Laboratory notes on a nanobody against bacterial ribosomal protein bS20

The target was the bacterial small ribosomal subunit protein bS20.

Target sequence: MANTKTAKKQILVSRRNQERNVHFKTMLKTSIKKARTAMAGEDKEAAKAALDAAVKRIYKSATKRLIKKQNASRKVSRLMLAFNRQFGEKAEA

Starting nanobody, the first reference, numbered sequentially along the chain: QVQLVESVGGLVQPGDSLRLSCAASGPTSSIFAMAWFRQVPGKEREFVSHILSFGTTEYADSVEGRFTISRDSAKRTVYLQMNTLAPEDTAAYYCAARARFSINLEYEEEYDSWGQGTLVTVSS

Predicted complex (target, then binder):
């Protein structure tokens, strides 16, 4: 039977991991929202910077297994489509 | 199509350092990742290192701590600083680039563009 100190340590580690994961998911959600908000504006450079930051966060989230690889690819594709819809269509139909 | 041109490699002694460069031309604003691979004759091409558009780097275990990938501020040239070279590092080194997002970047099949390769020989 595992001793009480080991069981208590495992509970503390599990809580810290859960809190860290919620924090990362919140930062991911915030980064995507910031990118979409910037894409609704007219400043292409600001929108591009926010897009790049969101893509970086999505990549980190996938490598940390906080989201699945397919989910990460889908999130990036949606953001790129939104960016091109706002700023890319000036040059093409 | 991104075009990639590697610097000239070289013949060096064990323990020496060598820096490779790879210059990209064409639509470089669409590059998501640039990487170095290497191939010993008769073997499959193997991953060495990559650098992502936002600066994140990864290394194969066999080179971590000895090799450093970096790029210039315009992101048109990627470098591979190779320190403490050993005979097992002898290979043809290839630069590669990928346009679209992926997290499977250790696999050569993920890369869209390739340089012609440059030979690095570490004497035994």
């Amino acid at each position: 039977m595992a001793n009480t100190k080991t069981a208590k340590k495992q509970i503390l580690v599990s809580r810290r991991n859960q809190e860290r994961n919620v924090h990362f998911k919140t930062m991911l959600k915030t980064s995507i929202k910031k990118a979409r908000t910037a894409m609704a504006g007219e400043d292409k450079e600001a929108a591009k910077a926010a897009l790049d930051a969101a893509v970086k966060r999505i990549y980190k989230s996938a490598t940390k297994r906080l989201i699945k690889k397919q989910n990460a690819s889908r999130k990036v594709s949606r953001l790129m489509l939104a960016f091109n819809r706002q700023f890319g269509e000036k040059a093409e139909a | 199509q991104v075009q990639l041109v590697e610097s000239v490699g070289g013949l060096v002694q064990p323990g020496d350092s060598l820096r490779l460069s790879c210059a990209a031309s064409g639509p470089t604003s669409s590059i998501f990742a640039m990487a170095w691979f290497r191939q010993v004759p008769g073997k499959e091409r193997e991953f060495v290192s990559h650098i992502l558009s936002f600066g994140t780097t990864e290394y194969a275990d066999s080179v971590e701590g000895r090799f450093t990938i970096s790029r210039d501020s315009a992101k048109r040239t990627v470098y591979l600083q190779m320190n403490t070279l050993a005979p097992e590092d002898t290979a043809a080194y290839y630069c590669a680039a990928r346009a679209r997002f992926s997290i499977n970047l250790e696999y050569e099949e993920e890369y869209d563009s390739w340089g012609q390769g440059t030979l690095v020989t570490v004497s035994s």

Nothing here was measured: the structures are computed models, and the effect of each sequence change was inferred from how favorably a structure prediction model judged the interface.

1. Trial 1 combined L52Y in CDR2 with F101L in CDR3. Modeling suggested that, upon these changes, the binder lost much of its affinity for the target, so the reference stayed as it was. In the reference, Leu52 lay against target Tyr59, while Phe101 covered target Val55, Tyr59, Ala72, Ser73 and Val76. The altered binder could not be placed reliably. Leucine lacks the aromatic ring of phenylalanine, which may have weakened the central contact, but the two changes were not separated.

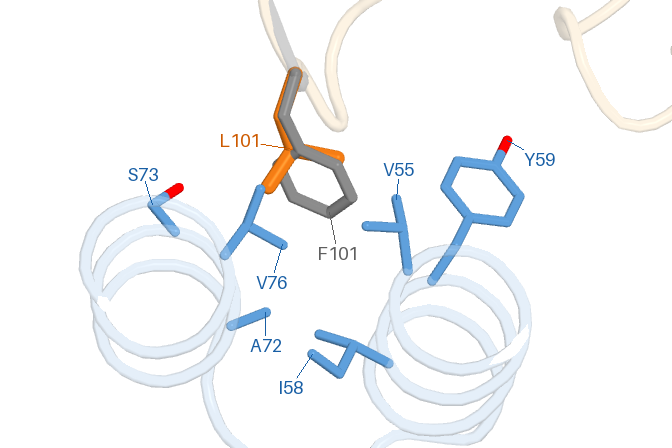
Close-up of F101L laid onto the earlier design's pose, with the old side chain gray, the new one orange and target residues Val55, Ile58, Tyr59, Ala72, Ser73 and Val76 blue. These views use one predicted model apiece and draw its polar contacts as dashes; the discussion ignores those that don't recur across predictions.

2. Trial 2 introduced S29F in CDR1 and S53T in CDR2. With both in place, the predicted verdict for binding was a large improvement, and the pair became the new reference. Ser29 had made no steady contact; Phe29 settled against target Asn84. Thr53 added only light touches to target Lys48, Asp52 and Val55. Elsewhere, binder Phe32 gained target Tyr59 and Phe54 gained target Asp52, although Asn104 gave up its hydrogen bond to target Lys69. The larger nonpolar surface of Phe29 may have helped, but the trial did not isolate it.

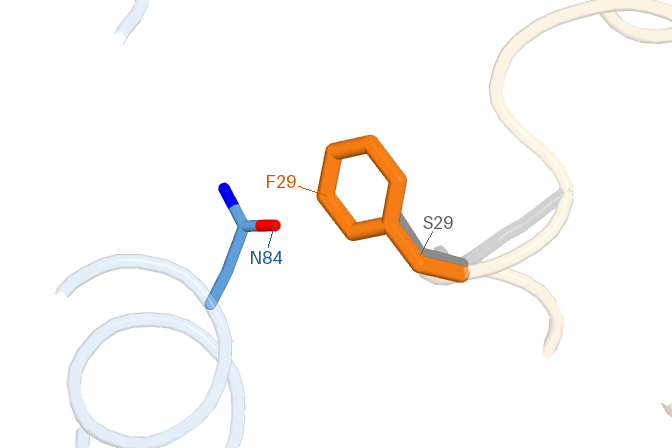
Close-up of S29F, with the old binder laid onto the new pose and target residue Asn84 drawn.

3. Trial 3 brought F29S in CDR1, T53S in CDR2, and E106D and Y111W in CDR3. Binding of this binder to the target, given these four changes, was predicted to drop sharply, and the reference was kept. F29S and T53S undid the previous trial's changes, giving up the Phe29 contact with target Asn84 and the light touches of Thr53. Glu106 and Tyr111 had no steady target contact to lose. The resulting complex had no dependable arrangement. Losing the Phe29 ring probably contributed, though its share is unknown.

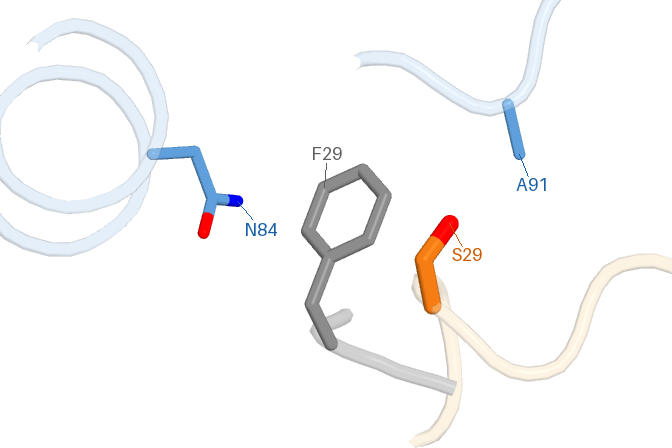
Close-up of F29S, with target residues Asn84 and Ala91 drawn.

4. Trial 4 joined F32L in CDR1, T56I in CDR2, and F101A and I103L in CDR3. The consequence for complex formation with the target was a large predicted loss, and the reference stood. Phe32 had rested on target Val55 and Tyr59, Thr56 had lightly met Lys56, and Ile103 had covered Tyr59, Thr63 and Lys69. Phe101 reached across target Tyr59, Ala62, Ala72, Ser73 and Val76. None of these contacts could be trusted afterwards. Alanine is much smaller than phenylalanine, so F101A plausibly left part of this surface uncovered.

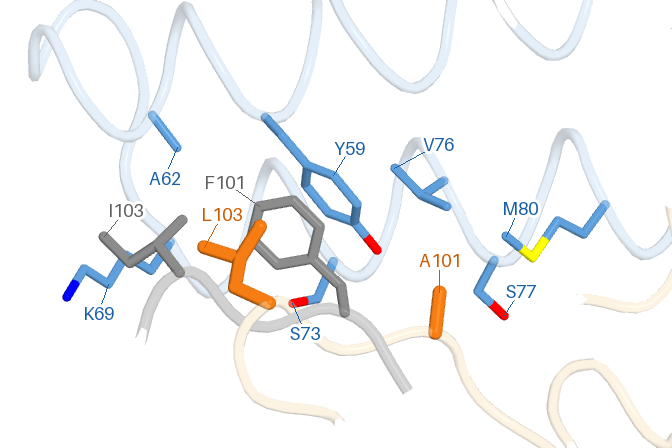
Close-up of F101A and I103L, with target residues Tyr59, Ala62, Lys69, Ser73, Val76, Ser77 and Met80 drawn.

5. Two changes were made to the binder in trial 5: T56F in CDR2 and F101D in CDR3. The predicted outcome for binding was a steep decline, leaving the reference in place. Thr56 had only grazed target Lys56, whereas Phe101 had its broad contact with target Tyr59, Ala62, Ala72, Ser73 and Val76. The model no longer gave a reliable complex. Aspartate would put a negative charge where a nonpolar ring had met several nonpolar target side chains, a likely but unisolated reason.

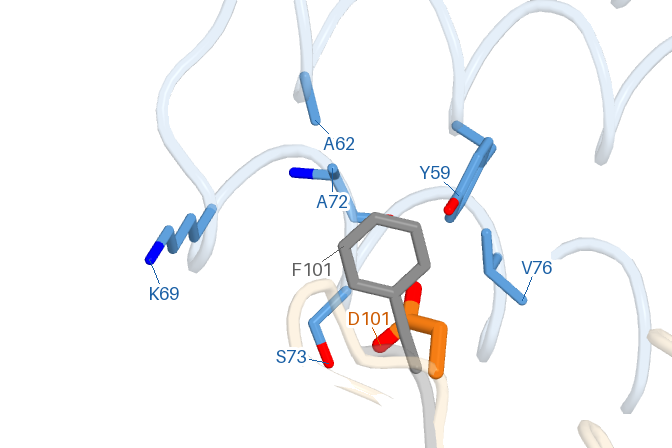
Close-up of F101D laid onto the earlier design's pose, with target residues Tyr59, Ala62, Lys69, Ala72, Ser73 and Val76 drawn.

6. Trial 6 made F29D and F32Y in CDR1, and L52V and F54Y in CDR2. As for this set, the binder ended up binding far worse by prediction, and the reference was retained. Four contact residues had changed at once: Phe29 on target Asn84, Phe32 on Val55 and Tyr59, Leu52 on Tyr59, and Phe54 on Asp52, Val55, Lys56 and Tyr59. No trustworthy placement remained. The tyrosines kept an aromatic ring but added a polar hydroxyl, which may suit these nonpolar contacts less well; the individual effects stayed unresolved.

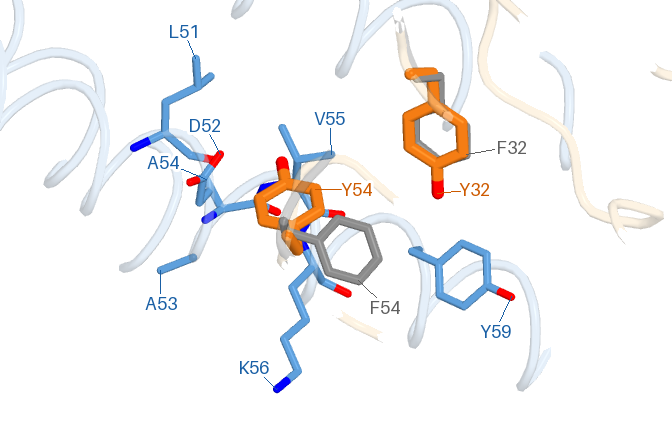
Close-up of F54Y and F32Y laid onto the earlier design's pose, with target residues Leu51, Asp52, Ala53, Ala54, Val55, Lys56 and Tyr59 drawn.

7. Trial 7 paired F54D in CDR2 with S102R in CDR3. Modeling suggested that, upon these changes, the binder lost a great deal of affinity for the target, and the reference did not move. Phe54 had covered target Asp52, Val55, Lys56 and Tyr59; Ser102 had only brushed Tyr59. The new complex was left uncertain. Replacing the nonpolar Phe54 ring with a charged, smaller aspartate probably hurt, but S102R may also have played a part.

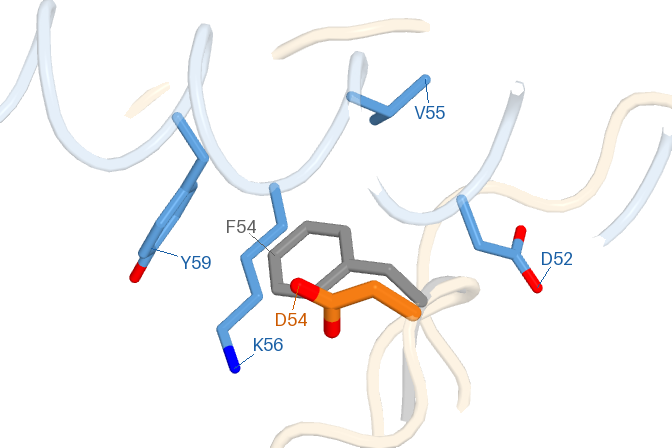
Close-up of F54D laid onto the earlier design's pose, with target residues Asp52, Val55, Lys56 and Tyr59 drawn.

8. Trial 8 combined S30R in CDR1 with I103L, N104G and E106D in CDR3. With these introduced, the predicted verdict for binding was improvement, and all four were carried into the new reference. Arg30 lightly met target Met80 and Leu81, where Ser30 had met only Met80. Leu103 covered target Tyr59 and Ala62, in place of Ile103's contacts with Tyr59, Thr63 and Lys69. Gly104 lost a slight touch on Lys69, and position 106 stayed out of steady contact. These mixed shifts do not clearly explain the gain.

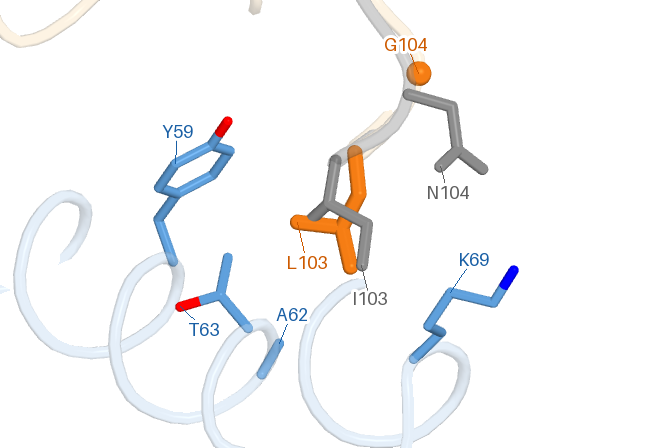
Close-up of I103L and N104G, with target residues Tyr59, Ala62, Thr63 and Lys69 drawn.

9. Trial 9 made F29N in CDR1 and L103Y in CDR3. Binding of this binder to the target, given both changes, was predicted to drop, so the reference remained. Phe29 had rested on target Leu81 and Asn84; Asn29 only skimmed Asn84. Tyr103, by contrast, kept target Tyr59 and Ala62 and added Thr63 and Lys69, while binder Ser102 gained a hydrogen bond to Lys69. Extra contacts in CDR3 thus did not bring a better prediction. The weaker, more polar residue at 29 may have outweighed them.

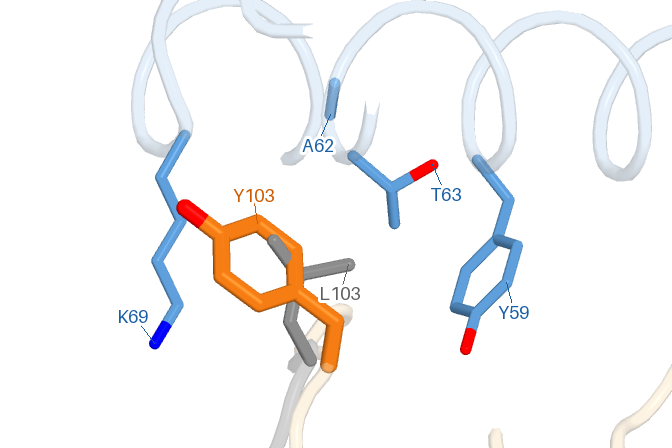
Close-up of L103Y, with target residues Tyr59, Ala62, Thr63 and Lys69 drawn.

10. Trial 10 tested F54Y in CDR2 together with L103R in CDR3. The consequence for complex formation with the target was a large predicted loss, and the reference was unchanged. Phe54 had spanned target Asp52, Val55, Lys56 and Tyr59, and Leu103 had covered Tyr59 and Ala62. Neither set of contacts survived in a reliable model. Arginine at 103 would bring positive charge close to target Lys69, a plausible source of repulsion, but F54Y could also have contributed.

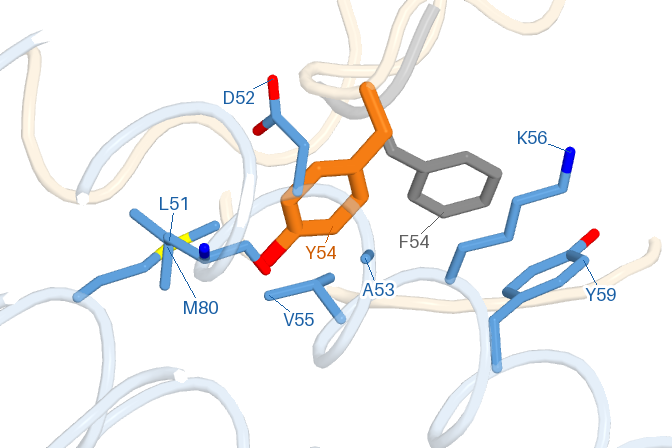
Close-up of F54Y laid onto the earlier design's pose, with target residues Leu51, Asp52, Ala53, Val55, Lys56, Tyr59 and Met80 drawn.

11. Two changes were made to the binder in trial 11: R30T in CDR1 and S102Y in CDR3. The predicted outcome for binding was a severe decline, and the reference held. Both original residues made only marginal contacts, Arg30 with target Met80 and Leu81, and Ser102 with target Tyr59. Even so, the model lost confidence in the complex. Tyrosine is much bulkier than serine and may have fitted poorly at 102, but such slight starting contacts do not account for the size of the drop.

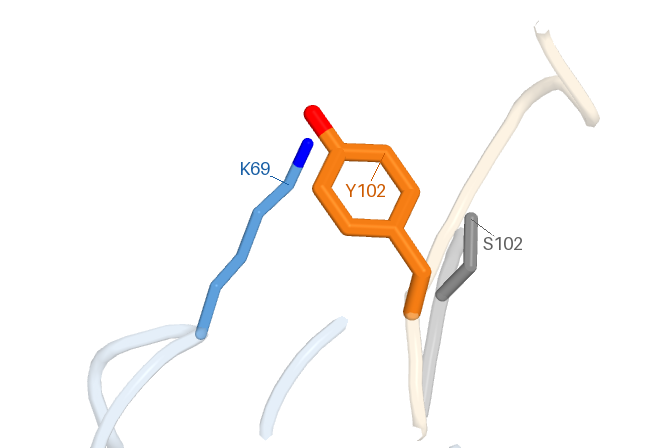
Close-up of S102Y, with target residue Lys69 drawn.

12. Trial 12 introduced E58K in CDR2 and R100G in CDR3. As for these changes, the binder ended up binding better by prediction, and both entered the new reference. Neither position made steady contact with the target before or after. Instead, binder Phe29 gained target Met80, and Phe101 regained Val76. Any benefit therefore appears indirect, and the contacts do not show which change mattered.

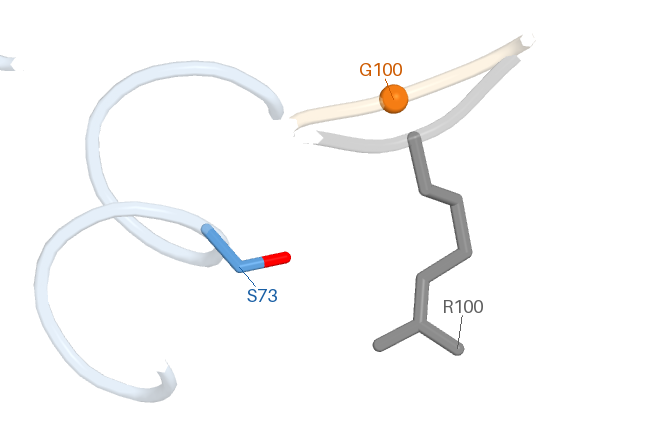
Close-up of R100G, with target residue Ser73 drawn.

13. Trial 13 paired F54W in CDR2 with S102M in CDR3. Modeling suggested that, upon these changes, the binder lost much of its affinity for the target, and the reference stayed. Trp54 still covered target Val55, Lys56 and Tyr59 but no longer Asp52, while Met102 kept only a light touch on Tyr59. The backbone hydrogen bond from binder Ser73, in the framework, to target Lys48 also disappeared. Tryptophan's greater size may have disturbed the fit, though the contacts lost seem few for so large a fall.

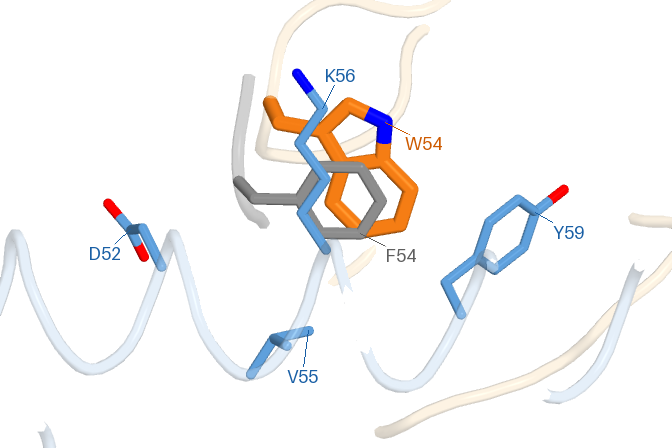
Close-up of F54W, with target residues Asp52, Val55, Lys56 and Tyr59 drawn.

14. Trial 14 gathered F29S in CDR1, T53I in CDR2, and A99L and E108P in CDR3. With these in place, the predicted verdict for binding was impairment, and the reference was kept. Phe29 had covered target Met80, Leu81 and Asn84; Ser29 left only faint touches on Met80 and Asn84. Ile53 gained a firmer contact with Met80, while positions 99 and 108 stayed clear of the target. Binder Ser73 lost its backbone hydrogen bond to Lys48, and Phe101 lost Lys69. The smaller, polar Ser29 offers one likely reason.

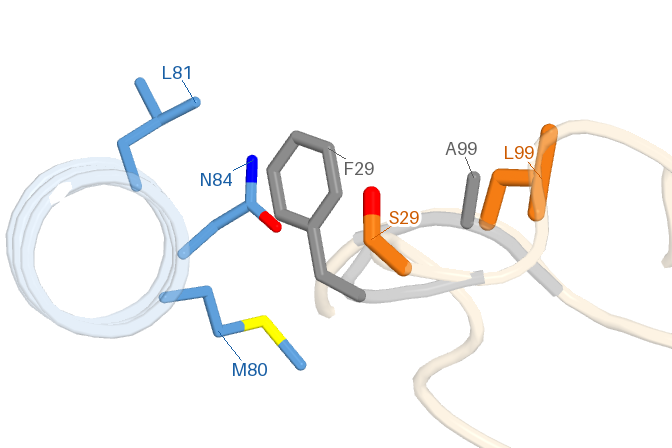
Close-up of F29S and A99L, with target residues Met80, Leu81 and Asn84 drawn.

15. Trial 15 joined F29S in CDR1 to L103K in CDR3. Binding of this binder to the target, given the pair, was predicted to drop, and the reference stood. Ser29 again kept only faint contact with target Met80 and Asn84. Leu103 had covered Tyr59, Ala62 and Lys69, but Lys103 retained Ala62 alone; binder Phe32 gained Val76. Like charges at binder Lys103 and target Lys69 may have opposed each other, while the loss of Phe29 remained a competing explanation.

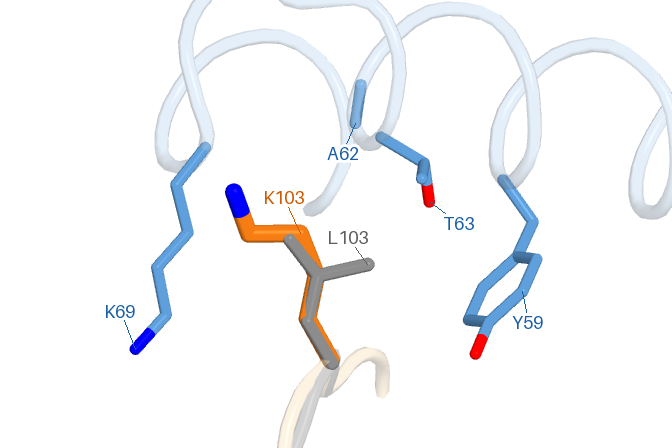
Close-up of L103K, with target residues Tyr59, Ala62, Thr63 and Lys69 drawn.

16. Trial 16 made F32Y in CDR1, F54L in CDR2, and F101A and L103F in CDR3. The consequence for complex formation with the target was a large predicted loss, and the reference was retained. All four residues had touched target Tyr59, with Phe101 also spanning Ala62, Lys69, Ala72, Ser73 and Val76. The model gave no firm placement for the new version. Shrinking Phe101 to alanine probably removed useful nonpolar contact, but the other three changes cannot be excluded.

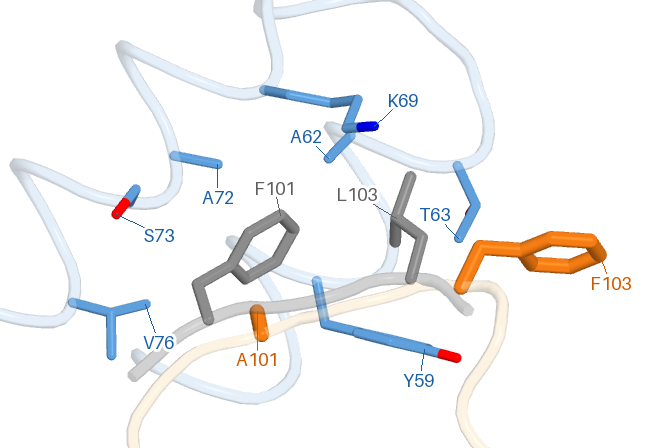
Close-up of L103F and F101A laid onto the earlier design's pose, with target residues Tyr59, Ala62, Thr63, Lys69, Ala72, Ser73 and Val76 drawn.

17. Four changes were made to the binder in trial 17: L52K, T53R and F54M in CDR2, and F101W in CDR3. The predicted outcome for binding was a steep decline, so the reference continued. The binder took up a different pose. Lys52 met target Glu92 and hydrogen-bonded to the backbone of Ala93, Trp101 lay on Ser77, and positions 53 and 54 lost steady contact. The new polar contacts apparently did not replace the nonpolar ones lost around target Tyr59.

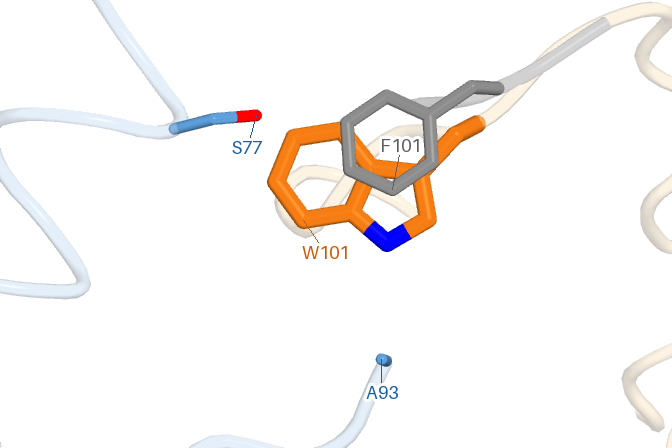
Close-up of F101W, with the old binder laid onto the new pose and target residues Ser77 and Ala93 drawn.

18. Trial 18 combined F54I in CDR2 with F101L in CDR3. As for these changes, the binder ended up binding far worse by prediction, and the reference was kept. Phe54 had covered target Asp52, Val55, Lys56 and Tyr59, while Phe101 had spanned Tyr59 through Val76. No dependable pose followed. Both replacements were nonpolar but lacked an aromatic ring, suggesting that greasiness alone was not enough for this pair.

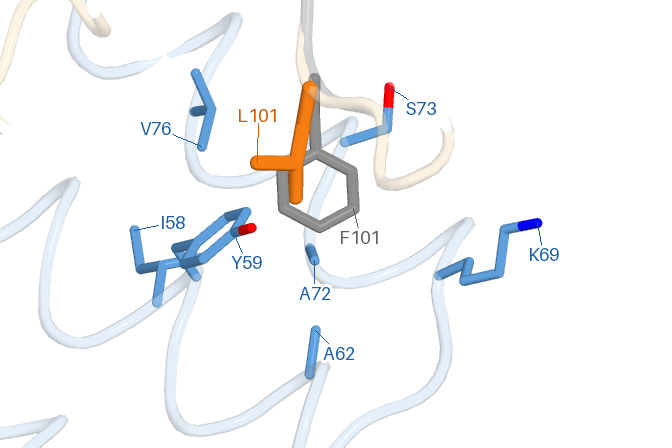
Close-up of F101L laid onto the earlier design's pose, with target residues Ile58, Tyr59, Ala62, Lys69, Ala72, Ser73 and Val76 drawn.

19. Trial 19 tested T53R and F54S, both in CDR2. Modeling suggested that, upon these changes, the binder lost much of its affinity for the target, and the reference was left unaltered. Thr53 had made light contact with target Asp52, Val55 and Met80, beside the broader contact of Phe54 with Asp52, Val55, Lys56 and Tyr59. The modeled complex became unreliable. Serine is small and polar, so it probably could not replace the Phe54 ring, although T53R was not tested separately.

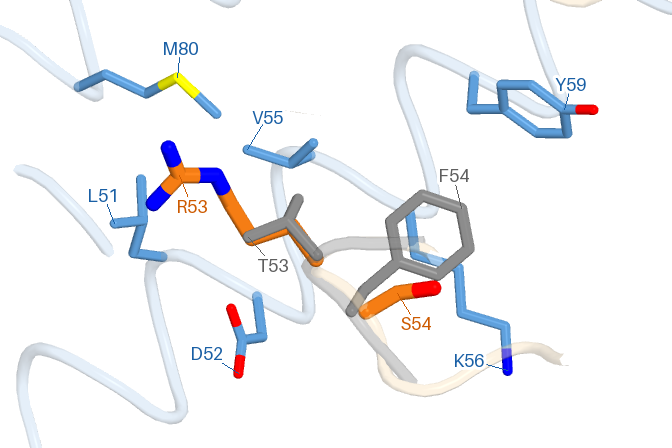
Close-up of F54S and T53R laid onto the earlier design's pose, with target residues Leu51, Asp52, Val55, Lys56, Tyr59 and Met80 drawn.

The best design overall was the reference established in trial 12, predicted to bind far better than the starting nanobody: QVQLVESVGGLVQPGDSLRLSCAASGPTFRIFAMAWFRQVPGKEREFVSHILTFGTTKYADSVEGRFTISRDSAKRTVYLQMNTLAPEDTAAYYCAARAGFSLGLDYEEEYDSWGQGTLVTVSS

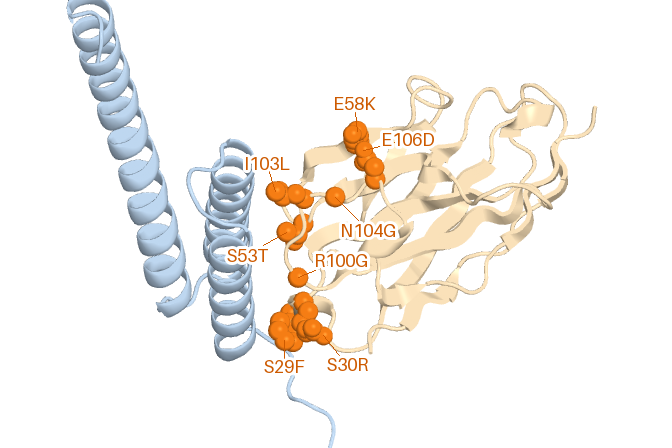
The whole final complex, with the target pale blue, the binder pale orange and the side chains that differ from the start shown as orange spheres.

The predictions favor a largely nonpolar binder surface centered on target Tyr59. Binder Phe101 and Phe54 carry the broadest contacts and are best left as phenylalanine. Every replacement tried at either position accompanied a large predicted loss, including tyrosine and tryptophan at 54 and tryptophan at 101. An aromatic ring alone may therefore not suffice, though other changes were always present. Phe32 and Leu52 also meet Tyr59, and their replacements fared poorly in combination.

At binder position 29, phenylalanine is favored for its contact with target Met80, Leu81 and Asn84; serine, asparagine and aspartate all appeared in weaker designs. At 103, a medium-sized nonpolar side chain is the safest choice. Both isoleucine and leucine occurred in successful references, whereas lysine and arginine risk repulsion near target Lys69, and tyrosine and phenylalanine brought no predicted benefit in their combinations. Small residues at 53 and 102 also look prudent.

The final model adds polar support from the framework: binder Ser73 makes a backbone hydrogen bond to target Lys48, Lys75 a salt bridge with Asp52, and Arg76 a salt bridge with Glu89. These are worth preserving, although no trial changed those residues directly. The gains that came with E58K and R100G, away from steady contact, are a reminder that not every useful change need touch the target.